Interviewer: The target is an LPS-assembly lipoprotein from Rhizobiaceae, or possibly one domain of it: MSSDSRNIISRRGVLLGTMGLLGGLAGCQVRPLYSEAKGTRHLMASIAFSDAGSRVGQVVRNRLIFLAAGGQGEPSNPEYIVTLNVSSTTTEVLPVQSTNSMTGGRVVVRGDYTLKKAKEGTVIRIAHRQSVALLDYPGQEFAKLRAIRDAENRAANELAELISADLAAILTR

The starting design is a 67-residue minibinder: EIFIFDNPNYIEVYIRKDDIIYIFDLMEGPSGKYVMYVEIDDSLGNTKKIKKISKEEFIEIVKKELQ

Here is the predicted structure of the unmutated complex.
Amino acid sequence: MSSDSRNIISRRGVLLGTMGLLGGLAGCQVRPLYSEAKGTRHLMASIAFSDAGSRVGQVVRNRLIFLAAGGQGEPSNPEYIVTLNVSSTTTEVLPVQSTNSMTGGRVVVRGDYTLKKAKEGTVIRIAHRQSVALLDYPGQEFAKLRAIRDAENRAANELAELISADLAAILTR
Amino acid sequence: EIFIFDNPNYIEVYIRKDDIIYIFDLMEGPSGKYVMYVEIDDSLGNTKKIKKISKEEFIEIVKKELQ
Repeated sequence: MSSDSRNIISRRGVLLGTMGLLGGLAGCQVRPLYSEAKGTRHLMASIAFSDAGSRVGQVVRNRLIFLAAGGQGEPSNPEYIVTLNVSSTTTEVLPVQSTNSMTGGRVVVRGDYTLKKAKEGTVIRIAHRQSVALLDYPGQEFAKLRAIRDAENRAANELAELISADLAAILTR
Repeated sequence: EIFIFDNPNYIEVYIRKDDIIYIFDLMEGPSGKYVMYVEIDDSLGNTKKIKKISKEEFIEIVKKELQ
């Protein structure tokens, strides 16, 4: 029994273990987890999101609706309502010691949300989430504005992913 | 000066008039309806105003302020 033989078998074992885990999840644990996943998709598709007040807020809202309902769009008779307030701030970050570094920017997109039952009005959750995106500031005015908006879009999409995961976890409890 | 950017999810129009930059964002909502925002910046890049606007307001701003 050599270490070389065990190393080779170890790589095969990892591949076989991965395939077995996927198969086991599909066969052994699927019913309760699958039932919760199906229930979660139904509940997520039943969420209505409040109107946005800004471009960045609209990016977050659009992404949330897609993550919650896919191509089905917003529900006509929601079971849940999420009120969401989105803000964005950009701060300057001084360059690190480098001959080619530019002044950097840091964009923080914040979302404050309240999840409630649509019919009863019961508040289920009040939460704050945020996401950060970094950028380099170009020298030209329009290029700088575009870079900030691209960073806002990146942070807004990530914020939507975070909030979507929150909502899914809350609704499976 | 007028610049138009056709992005995957929205159209953005930058209009510079003197020391003021108007930025119009036409965005598609998830139900296929469009919403529009205007941002007004000064020449130093400071944001002076952000507002959600209608198509009628957009036309009025273009007619009154930018022609």

Where do they meet?

Designer: The binder lays a beta sheet across a mostly helical site. On the target, R55, Q58, N62 and I65 form one side. The other holds E141, the hydrophobic F142 and L145, and then R146, R149 and N153. The arginines make the site rich in positive charge. All structures and binding outcomes here are computed, not measured.

Interviewer: The first candidate carries N7S in strand 1 and I50E in strand 5. How does it fare?

Designer: Predicted affinity is higher, and it becomes the best design so far. S7 gives up the hydrogen bond N7 makes to target R146. But where I50 has no lasting contact, E50 rests against target S54 and hydrogen-bonds to the backbone of R55. Binder Y10 and K52 also gain hydrogen bonds, to target R55 and the A52 backbone. The new contacts may outweigh the loss, though neither substitution is isolated.

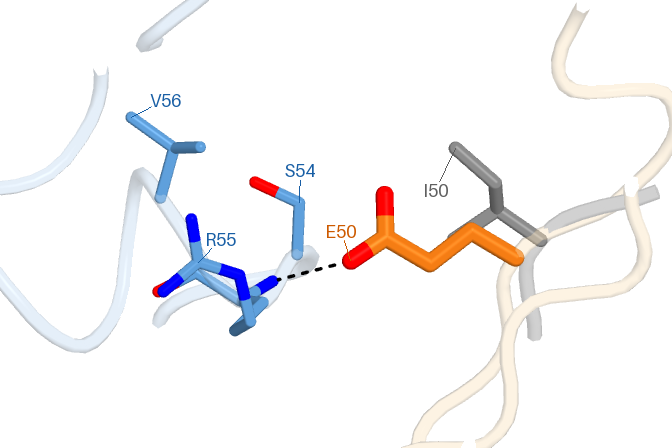
I50E beside target S54, R55 and V56, with the old side chain gray, the new one orange and target residues blue. Here and below, any dashes link polar atoms that lie close in one sampled model; the description keeps to bonds found in a majority of the models.

Interviewer: Building on that, what about Y37F in strand 4?

Designer: It is predicted to impair binding. Y37 lies against target S54, R55 and Q58, hydrogen-bonding to Q58 and the S54 backbone. F37 keeps no persistent contact. Phenylalanine lacks only the hydroxyl, so that group probably holds the ring against this polar patch.

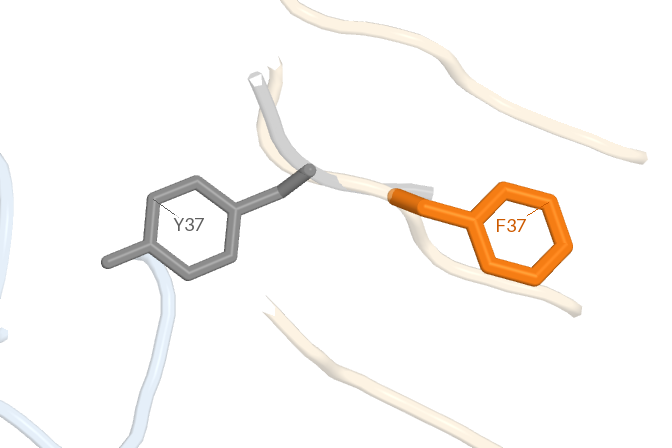
Y37F, with the old binder laid onto the new pose and no target residue near enough to draw.

Interviewer: And Y10R with R16T, both in strand 2?

Designer: That candidate ranks lower. Y10 hydrogen-bonds to target R55, while R16 forms a salt bridge with target E141 and touches F142. After the change, the binder cannot be placed reliably. Adding positive charge near the target's arginines could be responsible, as could losing the salt bridge.

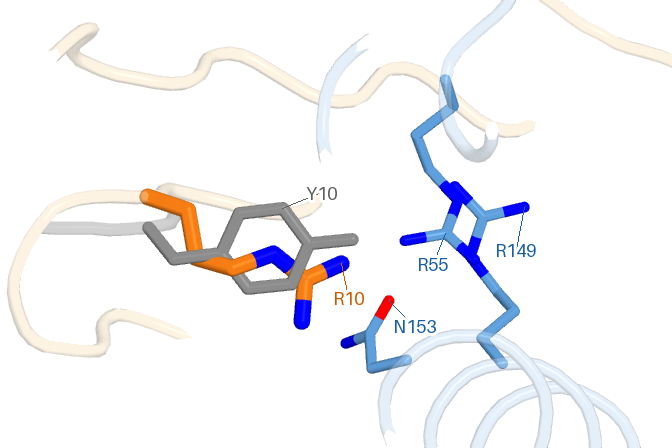
Y10R near target R55, R149 and N153, with the variant laid onto the earlier design's pose.

Interviewer: What does D25L do in strand 3?

Designer: It is predicted to destabilize the complex severely. D25 sits against target R55 and forms a salt bridge with R149, and with leucine no trustworthy pose emerges. Leucine branches like aspartate but has no charge, which suggests this spot between arginines needs the carboxylate.

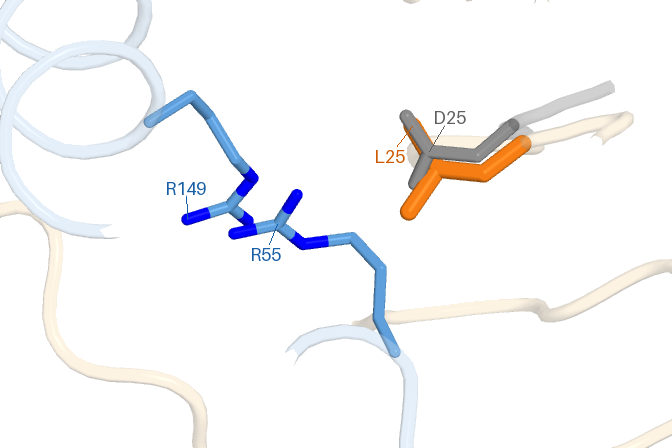
D25L with target R55 and R149.

Interviewer: How about E1R in strand 1 with Y14I in strand 2?

Designer: Predicted affinity is lower. E1 touches target F142, and Y14 spreads across F142, L145 and R149. The candidate's placement is uncertain, so its contacts can't be read. Isoleucine may be too compact to cover what the ring covers, but the charge reversal at binder position 1 could also contribute.

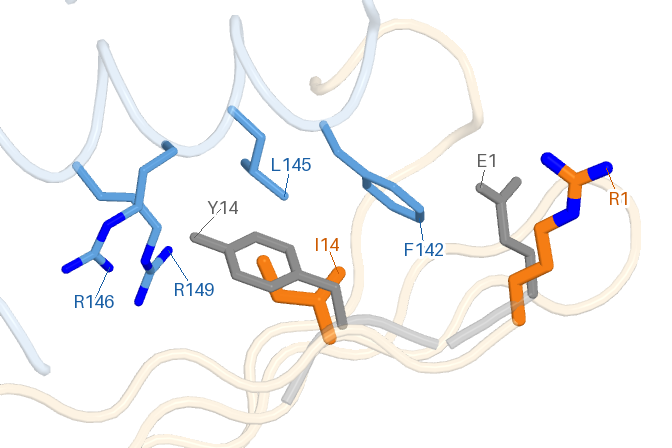
Y14I and E1R with target F142, L145, R146 and R149.

Interviewer: Suppose Y10E is paired with I21K in strand 3?

Designer: The pair is predicted to be harmless, with no gain, and is not kept. E10 replaces the hydrogen bond to target R55 with a salt bridge. K21 trades isoleucine's packing on target E141, F142 and L145 for a salt bridge to E141. The binder shifts, and target R149 loses binder Y14, I23 and D25 while gaining D41. Gains and losses seem to cancel.

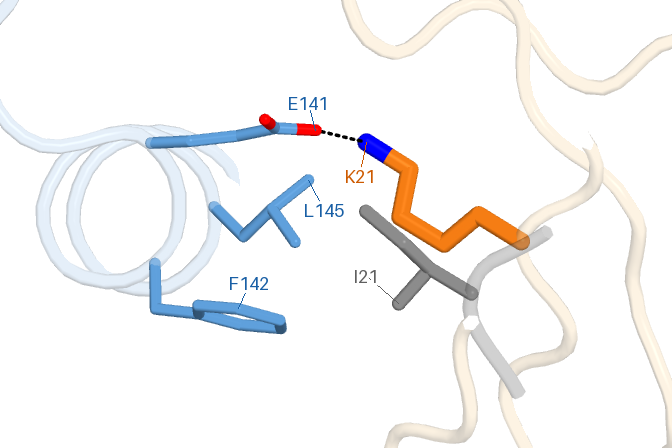
I21K with target E141, F142 and L145.

Interviewer: What happens with E12H in strand 2 and E39I in strand 4?

Designer: Together they are predicted to be harmful. Both glutamates form salt bridges with target R149. H12 makes no stable contact, and I39 leans on target R55 instead. Binder D41 picks up R149 and D25 pairs with R55, but Y14 and I23 come off R149. Removing both acids probably costs more than this rearrangement recovers.

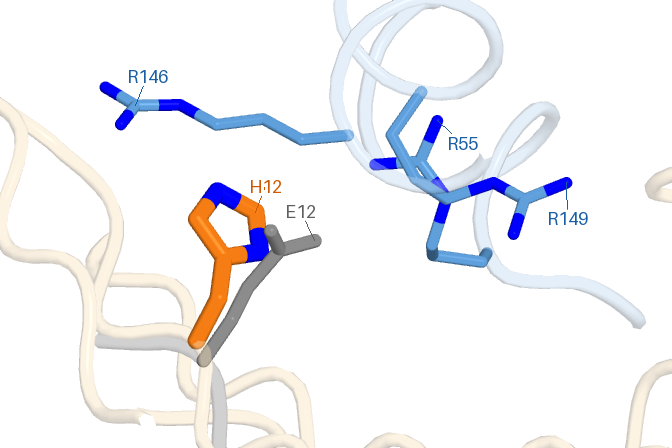
E12H with target R55, R146 and R149.

Interviewer: And F5Y in strand 1 with D41I in strand 4?

Designer: This candidate is predicted to stabilize the complex and is now the best design so far. Y5 lies against target R146, as F5 does. D41 only grazes target L145, whereas I41 packs against it, a natural hydrophobic match. Binder Y10 also moves its hydrogen bonding from target R55 to R146 and N153, while E12 and Y14 lose packing on R149. The new hydrophobic contact is a plausible cause, but the substitutions share the credit.

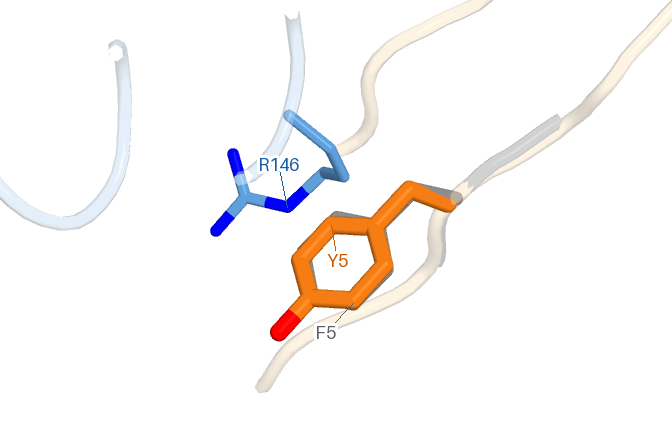
F5Y with target R146.

Interviewer: From there, what do Y10K and I21N give?

Designer: Predicted affinity is far lower. K10 loses the hydrogen bonds to target R146 and N153, merely brushing N153. N21 still reaches target L145 but leaves E141 and F142, and the binder shifts. Lysine may be repelled by nearby arginines, and asparagine offers neither isoleucine's hydrophobic surface nor a charge to pair with E141.

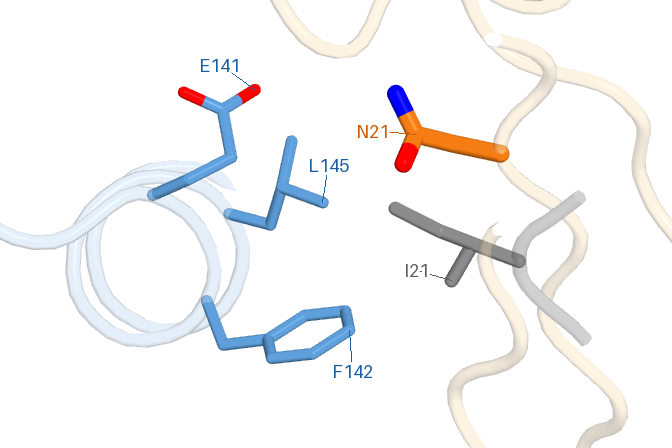
I21N with target E141, F142 and L145.

Interviewer: What about leucines, I21L and E39L?

Designer: The candidate ranks about the same and is set aside. Of the residues I21 contacts, L21 keeps only target L145. L39 gives up the salt bridge to target R149 and hardly reaches it. Binder F3 gains packing on target R146, while I41 loses L145. Those lost contacts appear dispensable in this combination.

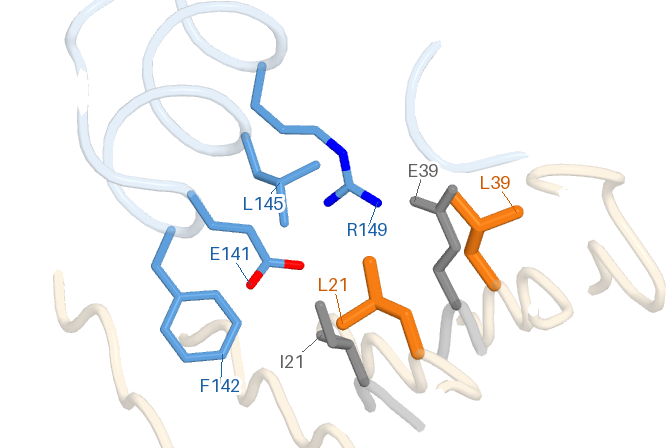
I21L and E39L with target E141, F142, L145 and R149.

Interviewer: And Y10E by itself?

Designer: Predicted affinity is essentially unchanged, so Y10 stays. Glutamate exchanges tyrosine's hydrogen bonds to target R146 and N153 for salt bridges with R55 and R149, and binder Y5 gains a hydrogen bond to R146. Both candidates with glutamate here hold level, while those with arginine or lysine drop. That suggests positive charge is unwelcome, although both drops involve another substitution.

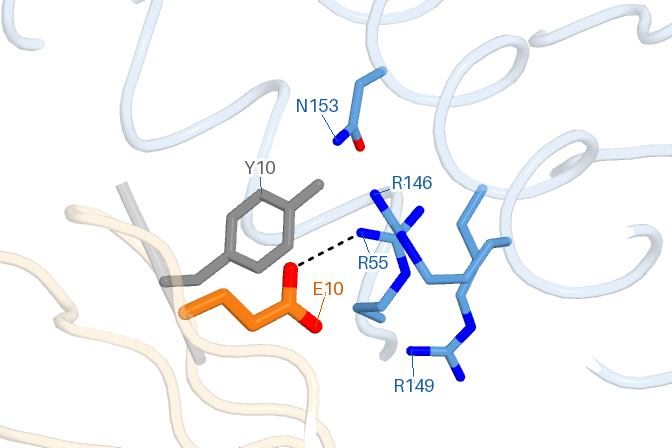
Y10E with target R55, R146, R149 and N153.

Interviewer: How does P30Y, in a loop, do alongside Y37R?

Designer: The pair is predicted to impair binding. P30 touches target I65, and Y30 extends to F66 and G73, adding hydrogen bonds involving target N62 and G70. R37 keeps tyrosine's hydrogen bonds but loses its packing on target Q58, as does binder V35, and the pose moves. Extra contacts do not ensure a better rank. The cost may come from putting arginine beside target R55 or from losing proline's rigidity.

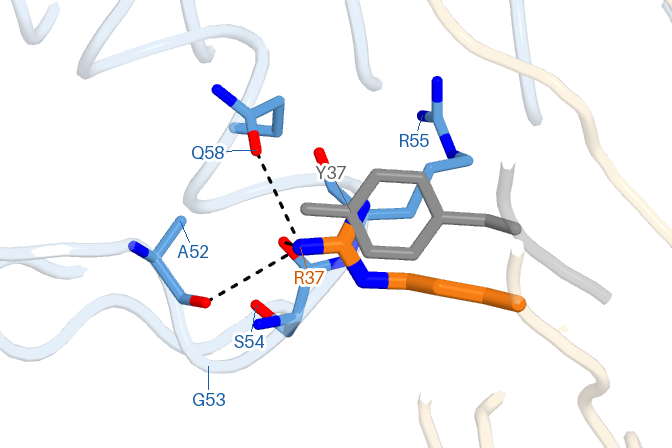
Y37R with target A52, G53, S54, R55 and Q58.

Interviewer: What about S31Q in the same loop?

Designer: It is predicted to be harmless but no help, and is not carried forward. S31 has no regular partner. With glutamine there is a backbone hydrogen bond to target E74, but binder P30 loses its contact with target I65. It looks like an even trade at the interface's edge.

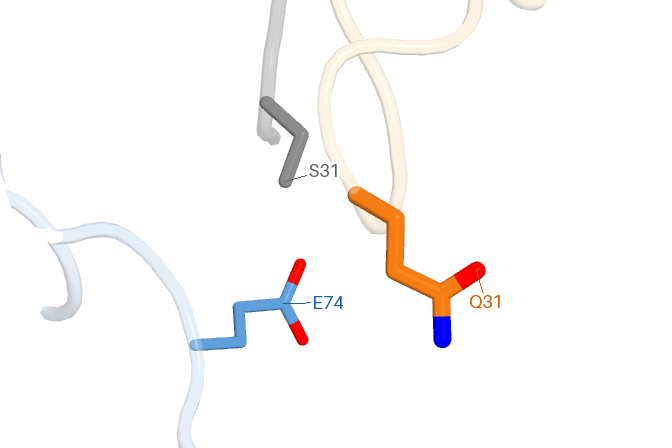
S31Q with target E74.

Interviewer: And Y14H with K52N in strand 5?

Designer: That candidate ranks far lower. In the best design so far, Y14 covers target F142, L145 and R146, and K52 forms a salt bridge with target D51. The candidate has no dependable pose. Histidine is smaller and more polar than tyrosine, so, as with isoleucine, poorer coverage of the hydrophobic patch is a possible reason. The lost lysine may matter too.

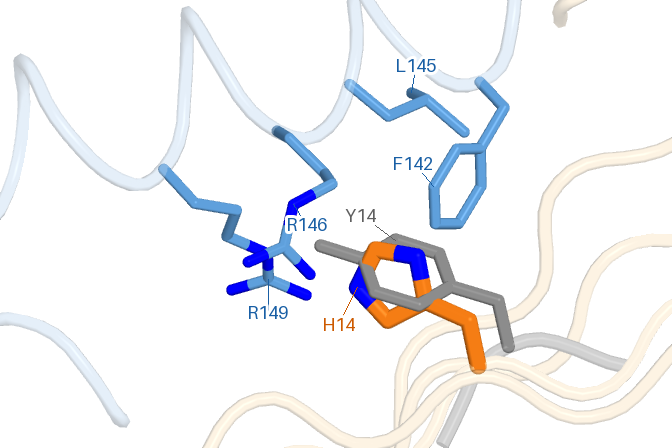
Y14H with target F142, L145, R146 and R149.

Interviewer: What comes of Y37D with E39A?

Designer: They are predicted to be very harmful. D37 retains only contact with target R55, losing tyrosine's hold on S54 and Q58. A39 cannot form the salt bridge to target R149. The binder shifts, and its I41 leaves target L145. Even beside an arginine, a short acid seems unable to replace tyrosine's ring and hydroxyl, though E39A may add to the damage.

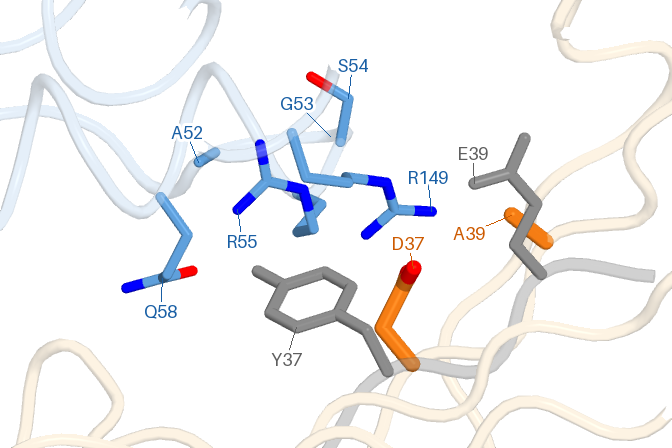
Y37D and E39A with target A52, G53, S54, R55, Q58 and R149.

Interviewer: How about F3Y in strand 1 with I41Y?

Designer: These are predicted to destabilize the complex. Each tyrosine keeps its predecessor's partner, Y3 on target F142 and Y41 on target L145. Yet the pose changes and binder Y14 loses L145. Added bulk may displace Y14, but the contacts do not show which substitution is responsible.

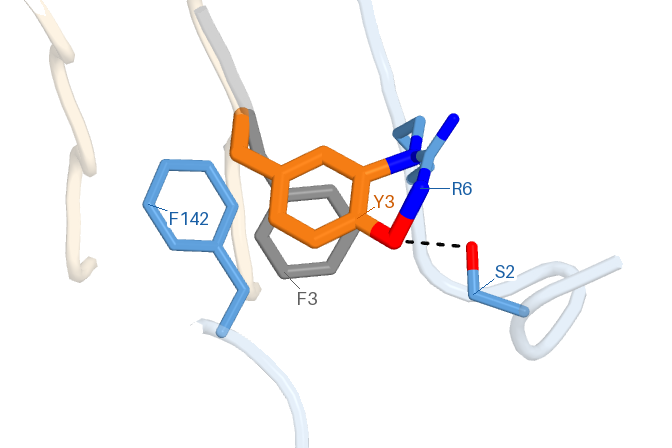
F3Y with target S2, R6 and F142, the old binder laid onto the new pose.

Interviewer: What does E39V do alone?

Designer: Predicted affinity stays about level, and E39 is retained. Valine only skims target R149, so the salt bridge goes at no evident cost, perhaps because binder E12 and D25 still pair with that arginine. This suggests the earlier drops with E39I and E39A owe much to the accompanying substitutions.

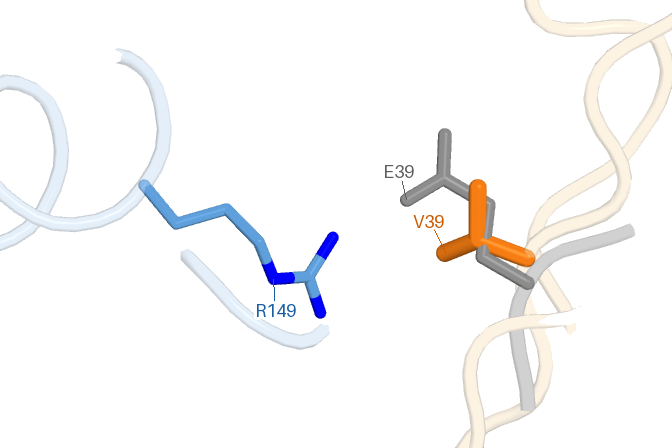
E39V with target R149.

Interviewer: And E39D with E50R?

Designer: The candidate ranks lower. D39 preserves the salt bridge to target R149. E50 by now only lightly touches target S54 and R55, and R50 is similarly loose against G53 and S54. Elsewhere, binder Y10 and E12 lose their bonds to target R146, and Y37 loses its bond to the S54 backbone. Positive charge near target R55 is a reasonable suspect, though it isn't isolated.

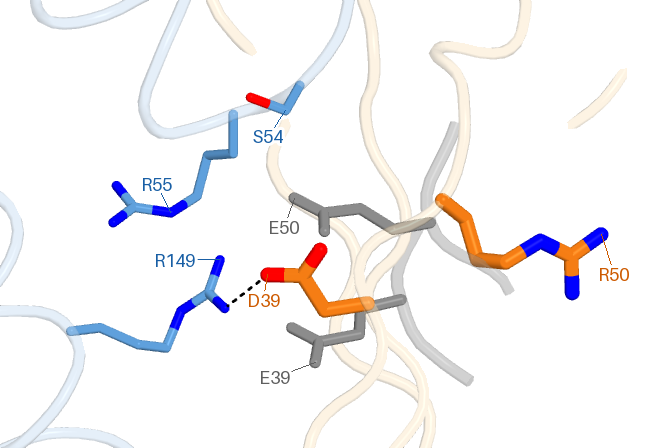
E50R and E39D with target S54, R55 and R149.

Interviewer: What about G29T in strand 3?

Designer: It is predicted to be helpful and becomes the best design so far. G29 is just within reach of target N62, and T29 only grazes Q58 and N62. Binder E12 regains packing on target R149, while Y37 loses its hydrogen bond to the S54 backbone. These contacts don't explain the gain. Threonine favors strands far more than glycine does, so it may steady the binder's sheet.

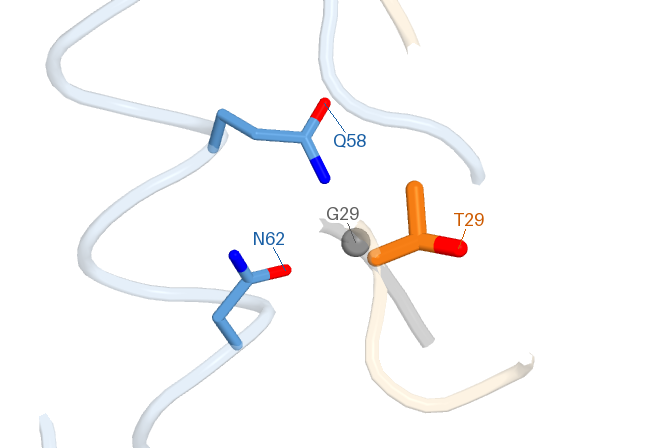
G29T with target Q58 and N62.

Interviewer: Which design is best overall?

Designer: The one carrying F5Y, N7S, G29T, D41I and I50E. Its predicted affinity is far higher than the starting design's, and its interface is modelled with confidence: EIFIYDSPNYIEVYIRKDDIIYIFDLMETPSGKYVMYVEIIDSLGNTKKEKKISKEEFIEIVKKELQ

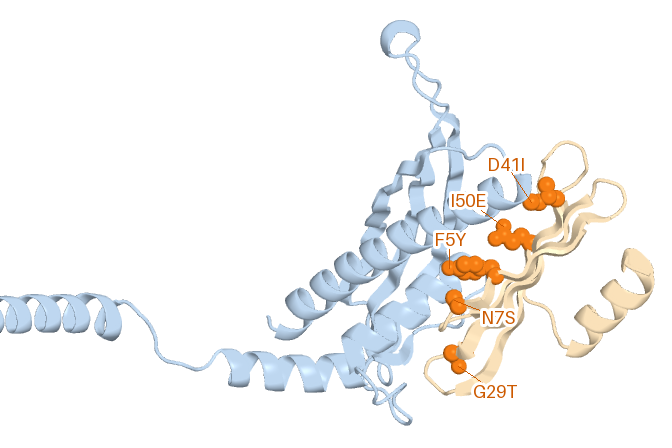
The final complex, with the target pale blue, the binder pale orange and side chains that differ from the start shown as orange spheres.

Interviewer: So what does this target want from a binder?

Designer: The predictions favor acids facing its arginines and hydrophobic cover for its F142 and L145. The clearest preferences, each from a lone substitution, are binder D25 between target R55 and R149, Y37 with its hydroxyl at target Q58, and threonine over glycine at binder position 29.

Evidence from paired substitutions supports tyrosine at binder position 14 and isoleucine at 41 over the hydrophobic patch, glutamate at 12 facing target R146 and R149, and glutamate at 50 near target R55. Binder R16 opposite target E141 also looks worth keeping. There is more freedom at binder position 10, which takes tyrosine or glutamate, at 21, which tolerates leucine or lysine in the combinations tried, and at 39, whose salt bridge is dispensable.

The predictions argue against removing the charge of binder D25, replacing Y37 or shrinking Y14. More tentatively, they disfavor extra bulk at binder position 41 and positive side chains at 10, 37 or 50, close to the target's arginines.